A tryptophan on a short helix is the landmark of this site on an Immunity protein 45 domain-containing protein from Fusobacterium. The site also includes a strand with exposed backbone and loops bearing aromatic and charged side chains.

Target sequence: MKLLIDYTEKIQKGKVYKLINYPKKTLWRGTTFRCPGEYPFEKIVDFMILDNITGFSIYSTTGRHAGQLLCFFPKEALSTENNVWGISTEWVIENWDKWIYSDCAVEDVYIYKPMDPKSLKP

Starting design, a 79-residue minibinder: MTPREIAEQIVKNMTEEEKEAIRNAKPGDQVHTAMDLIQPYMIALPTEEGAKALGLKRVKPMPSSNKIAKELVKIVKEE

Modelled complex:
Amino acid sequence: MKLLIDYTEKIQKGKVYKLINYPKKTLWRGTTFRCPGEYPFEKIVDFMILDNITGFSIYSTTGRHAGQLLCFFPKEALSTENNVWGISTEWVIENWDKWIYSDCAVEDVYIYKPMDPKSLKP
Amino acid sequence: MTPREIAEQIVKNMTEEEKEAIRNAKPGDQVHTAMDLIQPYMIALPTEEGAKALGLKRVKPMPSSNKIAKELVKIVKEE
């Protein structure tokens, strides 16, 4: 059985990527966009992809507005890759200004994987 | 709908207490307050059920919350 986890782990090892250079076609839940932020966000702001029964959304995970909704992804944003549940990378790049966070140029966005719990201390 | 139009319908639904919370905040805190206050609308307005429950128009696509919050502050201060 191919697991989506194996797919996403290979992407993050050994490299830091800008969103526009990201090599994978699908972004999975827990993927974080790190952005230069503008008011009301701090100078660095993270937005994380979440899924739920209504689809995919993006929430802030940093600063004063951590845990608050930024926007919802439309159905058209869904990845078309077989056996993969996630958001199309190409769609996000093409629609960043309209749908996600126009106060940051898409060229300035970095991709981070979910934190590896082995790197954290209790 | 534009962020301004969305904010206009939200303001019509807001209580005076909520509007005063924005007006009475320090200028650097007003958008923060608006961001907090619009969260239920961000969740409800994209769906038919949520918009109907609020007596407001459904919003799809929904612009990002920071844009709506900024417009909402402008409207509340213009009153």
């Amino acid at each position: 059985m191919k697991l989506l986890i194996d797919y996403t782990e290979k992407i993050q090892k050994g490299k830091v990527y800008k969103l526009i250079n990201y090599p994978k076609k699908t972004l999975w839940r827990g993927t974080t966009f790190r952005c230069p932020g503008e008011y009301p966000f701090e100078k660095i702001v993270d937005f994380m992809i979440l899924d739920n029964i209504t689809g995919f959304s993006i929430y802030s995970t940093t600063g004063r507005h951590a845990g608050q909704l930024l926007c919802f992804f439309p159905k058209e944003a869904l990845s078309t890759e077989n056996n993969v549940w996630g958001i199309s990378t190409e769609w996000v790049i093409e629609n960043w200004d309209k749908w996600i966070y126009s106060d940051c140029a898409v060229e300035d966005v970095y991709i981070y994987k979910p934190m590896d719990p082995k790197s954290l201390k209790p | 709908m534009t962020p301004r139009e969305i904010a206009e319908q939200i303001v019509k639904n807001m209580t005076e207490e909520e509007k005063e919370a924005i007006r009475n905040a320090k200028p650097g805190d007003q958008v923060h307050t608006a961001m907090d206050l619009i969260q239920p609308y961000m969740i409800a307005l994209p769906t038919e059920e949520g918009a109907k429950a609020l007596g407001l128009k459904r919003v799809k696509p929904m612009p990002s919350s920071n844009k709506i919050a900024k417009e909402l502050v402008k409207i509340v201060k213009e009153e």

At the start, the binder's third helix lies across the target's Tyr39, Pro40, Phe41, Arg64, His65, Gln68 and Leu69. A binder loop passes the target's Trp99 and leads into the fifth helix, which meets the target's Leu70 and Asp103. Every structure described here, and every gain, loss or tie, is computed rather than measured. Each trial makes one change to the reference, meaning the best design so far.

Changing the binder's Pro61 to Gln is predicted to strengthen binding. This loop residue rests against the target's Trp99 both before and after, so the contacts do not explain the gain. Removing the proline ring may let the backbone settle more comfortably. Gln61 enters the reference.

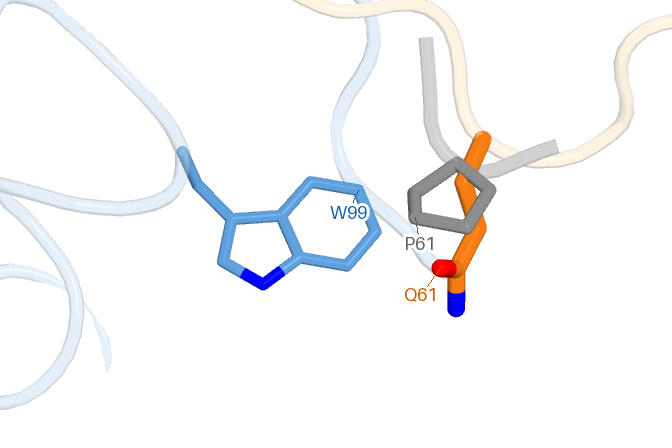
Pro61 to Gln beside the target's Trp99, with the old side chain in gray, the new one in orange and the target in blue. Dashes in these pictures mark polar contacts in a single prediction; only those that persist from model to model count as bonds in the text.

For Gln30 to Met, the model expects binding to hold. Either side chain, on the third helix, only grazes the target's Tyr39, so a more hydrophobic residue probably finds little to bury itself against. Gln30 stays.

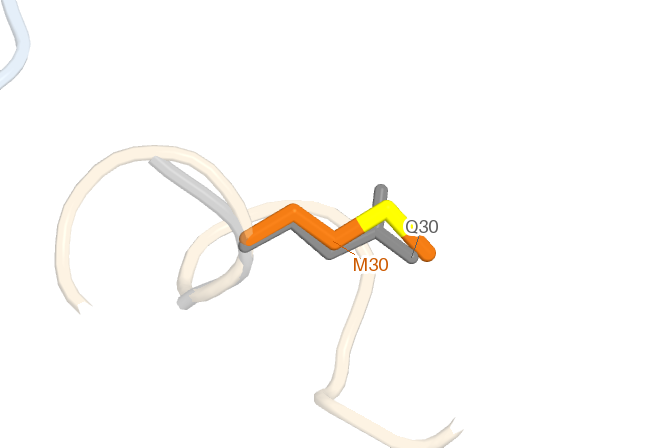
Gln30 to Met, with no target residue near enough to be drawn.

The Gln61 to Gly variant is predicted to bind more strongly than the reference. Glycine gives up most of the contact with the target's Trp99, but its binder neighbour Met62 now lies against the target's Phe72 and forms a backbone-to-backbone hydrogen bond with it. The binder's Lys67 also reaches the backbone of the target's Asp97, while its Ser64 loses contact with the target's Leu70. Glycine's small size and flexibility plausibly let the loop pair with the target strand. Gly61 is carried forward.

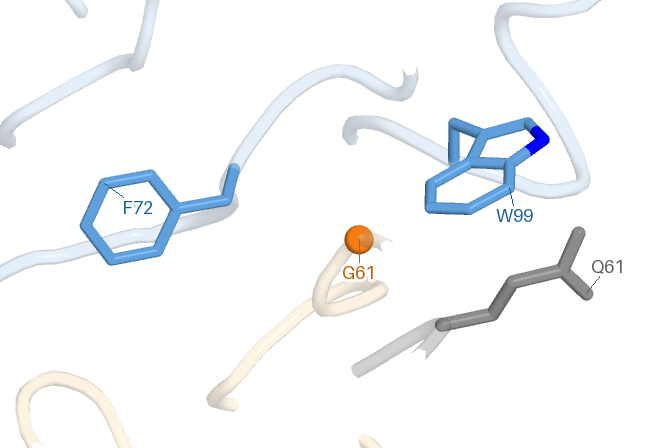
Gln61 to Gly, shown with the target's Phe72 and Trp99.

Following Ser65 to Thr, the modelled complex shows impaired binding. In the fifth helix, serine hydrogen-bonds to the backbone of the target's Leu69 and Leu70. Threonine keeps these bonds and adds another to Leu70, although the binder's Ser64 loses its side-chain bond to the target's Trp99 backbone. The added methyl group may crowd a close approach between the chains. Ser65 is retained.

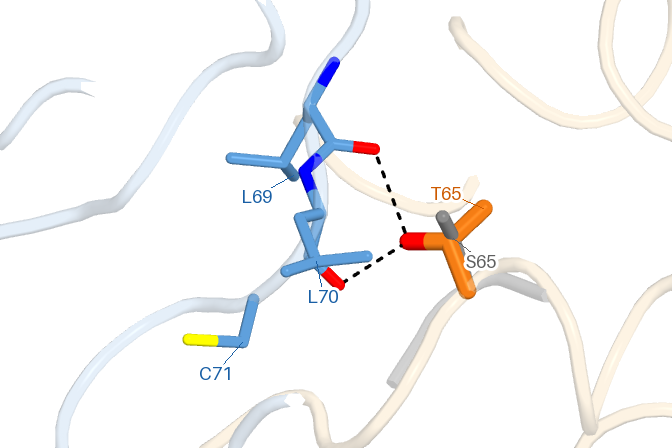
Ser65 to Thr beside the target's Leu69, Leu70 and Cys71.

As for Lys70 to Arg, the design is expected to bind about as well as before. From the fifth helix, both positively charged side chains form a salt bridge with the target's Asp103 and a hydrogen bond to its Tyr39 backbone. They appear interchangeable, and the reference keeps lysine.

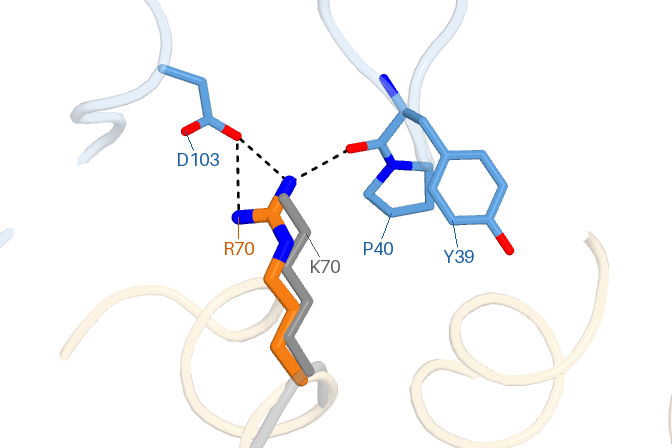
Lys70 to Arg with the target's Tyr39, Pro40 and Asp103.

Gly61 to Trp is predicted to be detrimental to binding. The new ring lies against the target's Trp99, and the binder's Ser64 regains contact with the target's Leu70. However, the binder's Met62 loses both its backbone bond and its packing with the target's Phe72. This reversal supports the idea that strand pairing is worth more than side-chain contact from position 61. Gly61 stays.

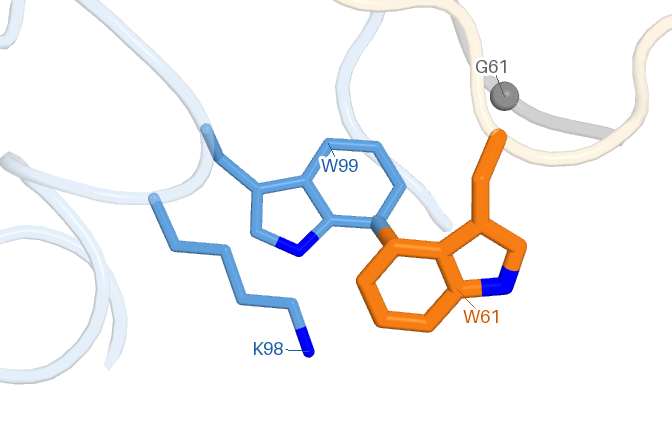
Gly61 to Trp near the target's Lys98 and Trp99, with the old binder laid onto the new pose.

Changing Met35 to Tyr weakens computed binding. Methionine reaches from the third helix into a patch formed by the target's Pro40, Phe41 and His65. Tyrosine adds contact with the target's Gln68 and a hydrogen bond to its Leu69 backbone, but leaves Pro40, as does the binder's Asn66. The binder's Ser64 and Lys67 also lose hydrogen bonds. A rigid ring seems to fit this patch less well than a flexible chain, and Met35 remains.

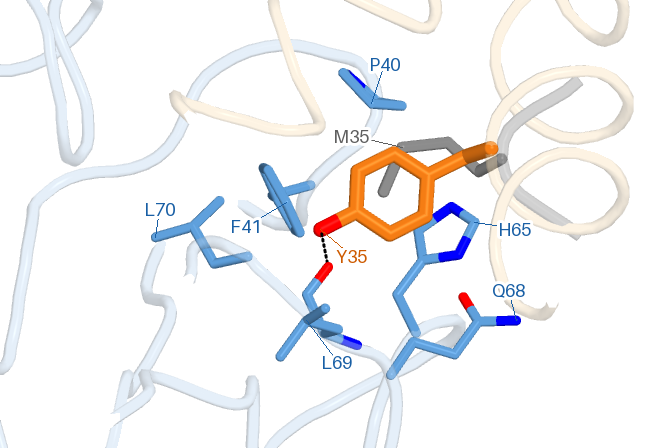
Met35 to Tyr among the target's Pro40, Phe41, His65, Gln68 and Leu69.

For Asp36 to Leu, the model expects binding to stay level. This third-helix position gives up a salt bridge with the target's Arg64 and a hydrogen bond to its Gln68, which leucine only brushes. The binder's Asp29 and His32 form new polar contacts with Arg64, which may compensate. The reference keeps Asp36.

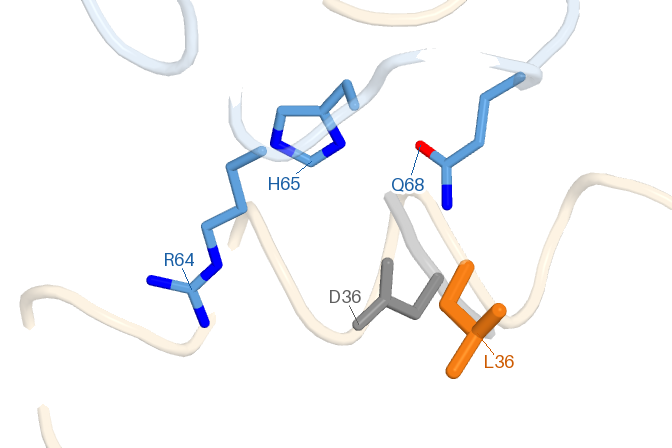
Asp36 to Leu beside the target's Arg64, His65 and Gln68.

Built from the reference, the Pro63 to Arg variant is predicted to be neither stronger nor weaker. Arginine preserves this loop position's contact with the target's Trp99, and also lies along the target's Lys98 and bonds to its backbone. Meanwhile the binder's Lys67 loses its bond to the target's Asp97, so the exchange may simply even out. Pro63 stays.

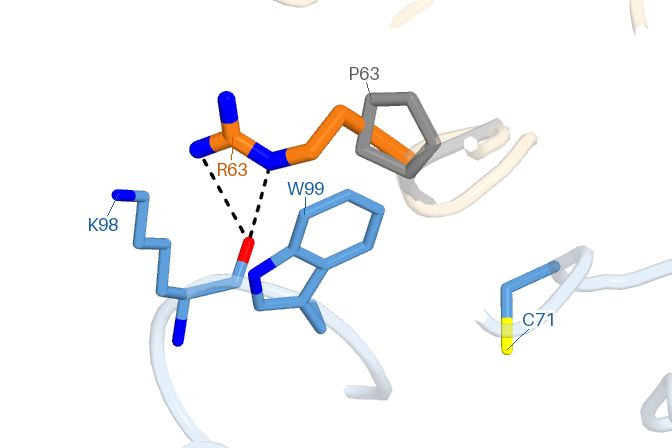
Pro63 to Arg with the target's Cys71, Lys98 and Trp99.

Following Met62 to Trp, the complex shows greatly impaired binding in the prediction. The loop keeps its backbone bond and packing with the target's Phe72, and only the side-chain bond from the binder's Ser64 to the target's Trp99 disappears. That bond also vanishes without penalty in Asp36 to Leu, so the contacts do not account for so large a drop. The bulky ring may strain the loop. Met62 is retained.

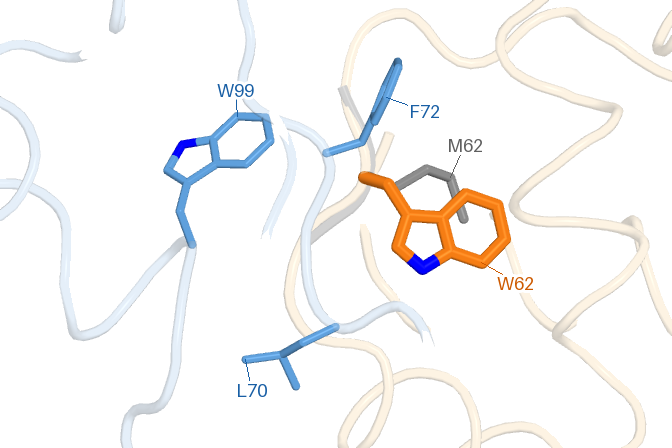
Met62 to Trp near the target's Leu70, Phe72 and Trp99.

As for Met35 to Asn, the design ends up with far worse predicted binding. The short polar side chain bonds to the target's Gln68 but abandons its Pro40, Phe41 and His65, and the binder's His32 comes away from the target's Tyr39 and Pro40. New polar contacts nearby apparently cannot replace this buried surface. Together with the tyrosine result, this suggests a need for a flexible, nonpolar side chain. Met35 stays.

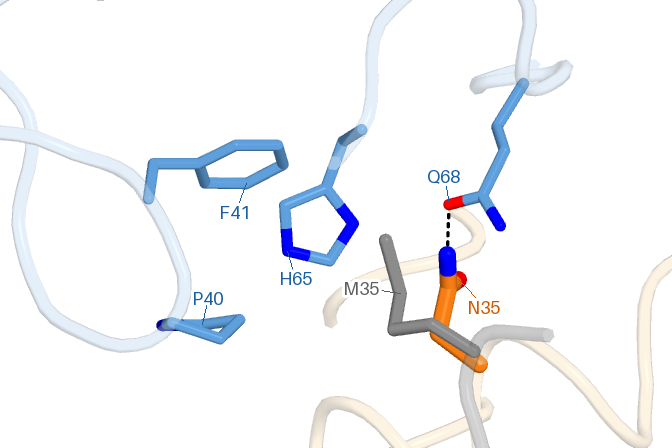
Met35 to Asn with the target's Pro40, Phe41, His65 and Gln68.

Ser64 to Tyr is expected to be highly detrimental to binding. In the loop, the serine hydroxyl bonds to the backbone of the target's Trp99 and Ile100. Tyrosine instead stretches across the target's Leu70, Ile100, Tyr101 and Ser102 to bond with its Asp103. In turn, the binder's Asn66 loses the target's Phe41 and Tyr101, and the binder's Lys70 loses its bond to the target's Tyr39. The ring probably makes room by displacing the fifth helix, and the change is dropped.

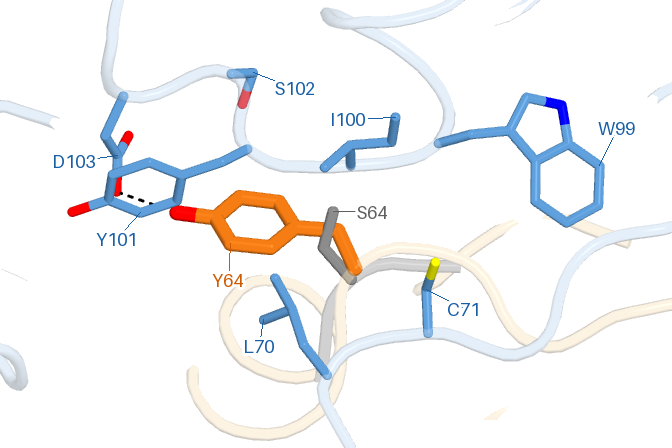
Ser64 to Tyr beside the target's Leu70 and its stretch from Trp99 to Asp103.

Changing Met42 to Thr leaves predicted binding about as it is. The shorter side chain on the third helix scarcely reaches the target's Leu69, but the binder's Met62 now contacts that leucine and may cover the loss. The reference keeps Met42.

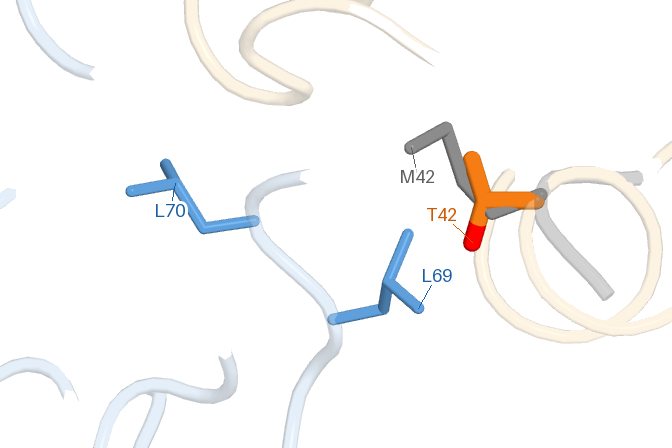
Met42 to Thr with the target's Leu69 and Leu70.

For Gln39 to Gly, the model expects binding to fall. The binder's glutamine lies along the target's Gln68 and Leu69 and hydrogen-bonds to the Leu69 backbone, whereas glycine makes no lasting contact. Glycine also tends to destabilize helices, which may add to the cost here in the third helix. Gln39 remains.

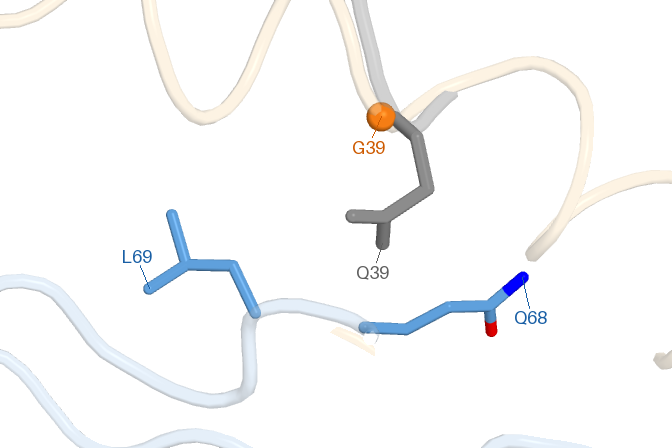
Gln39 to Gly beside the target's Gln68 and Leu69.

The Ser64 to Pro variant is computed to be a stronger binder than the reference. It trades serine's hydrogen bonds to the target backbone for nonpolar contact with the target's Leu70, Trp99 and Ile100. Unlike tyrosine, proline is compact and probably fills this space without pushing its neighbours aside. Its ring may also steady the loop. Pro64 joins Gly61 in the reference.

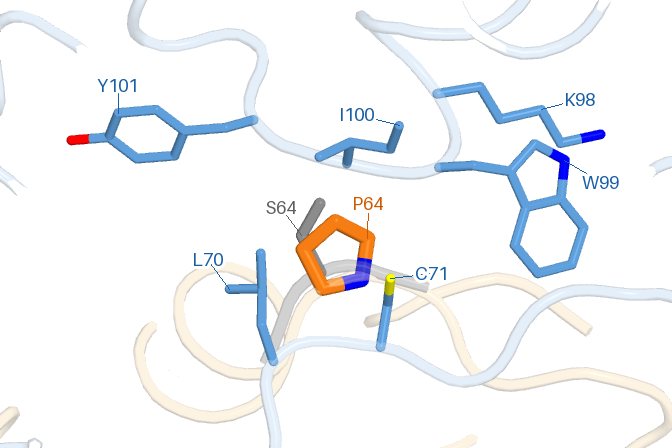
Ser64 to Pro among target residues including Leu70, Trp99 and Ile100.

Following Ser65 to Trp, modelled binding is severely impaired. The position loses its bond to the target's Leu69 backbone and its backbone pairing with the target's Leu70, though the new side chain bonds to the latter. The binder's Gln39 and Met42 also lose hold of Leu69, despite fresh target contacts from its Ile43 and Met62. As with threonine, there seems to be too little room for a larger residue. Ser65 stays.

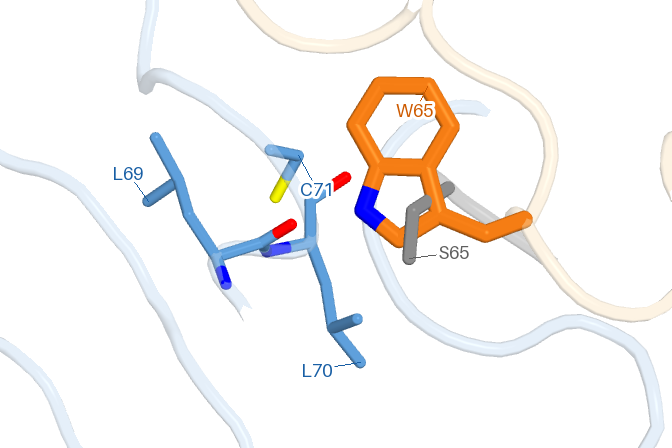
Ser65 to Trp with the target's Leu69, Leu70 and Cys71.

As for His32 to Pro, the design is predicted to bind worse. Proline still touches the target's Tyr39, Pro40 and His65, but lacks histidine's hydrogen bond to His65 and its contact with the target's Arg64. The binder's Lys70 also loses its bond to the target's Tyr39. Proline may additionally distort the third helix, and His32 is kept.

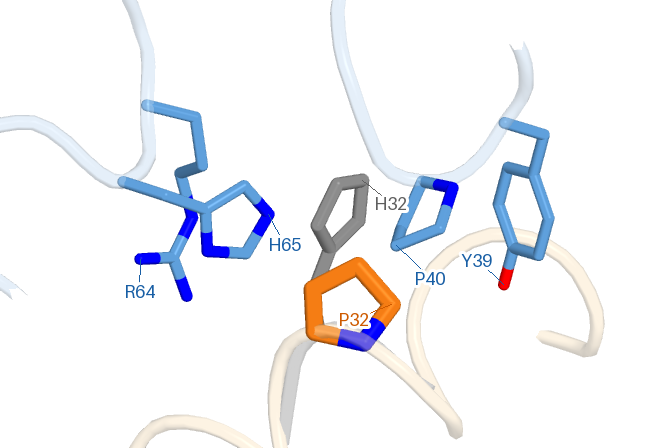
His32 to Pro beside the target's Tyr39, Pro40, Arg64 and His65.

The best design overall differs from the start by Pro61 to Gly, reached by way of glutamine, and Ser64 to Pro. It is predicted to bind far better than the starting design, and its interface is modelled with confidence.

Final sequence: MTPREIAEQIVKNMTEEEKEAIRNAKPGDQVHTAMDLIQPYMIALPTEEGAKALGLKRVKGMPPSNKIAKELVKIVKEE

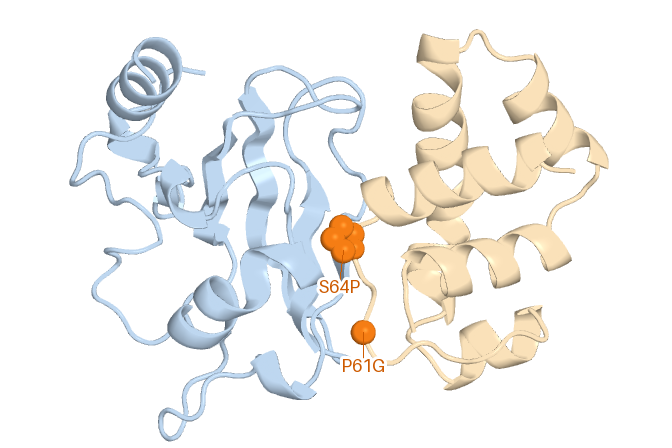
The whole final complex, with the target in pale blue, the binder in pale orange and the side chains that differ from the start as orange spheres.

Against this target, the predictions favor a binder loop that fits closely to the exposed strand. Glycine at binder position 61 appears to let Met62 pair with the target's Phe72, while compact, nonpolar proline at 64 suits the target's Leu70, Trp99 and Ile100. At binder position 65, a small serine bonding to the target backbone is preferred.

On the binder's third helix, they favor flexible, hydrophobic Met35 against the target's Pro40, Phe41 and His65, flanked by the binder's His32 and Gln39, which each combine packing with a hydrogen bond. Either lysine or arginine at binder position 70 serves the target's Asp103, and binder positions 30, 36, 42 and 63 tolerate the one replacement tried at each.

The predictions disfavor large aromatic residues at binder positions 35, 61, 62, 64 and 65, even threonine at 65, a short polar residue at 35, proline at 32 and glycine at 39. Several of these changes add contacts and still lower predicted binding, so a new side chain is best judged together with what its neighbours lose.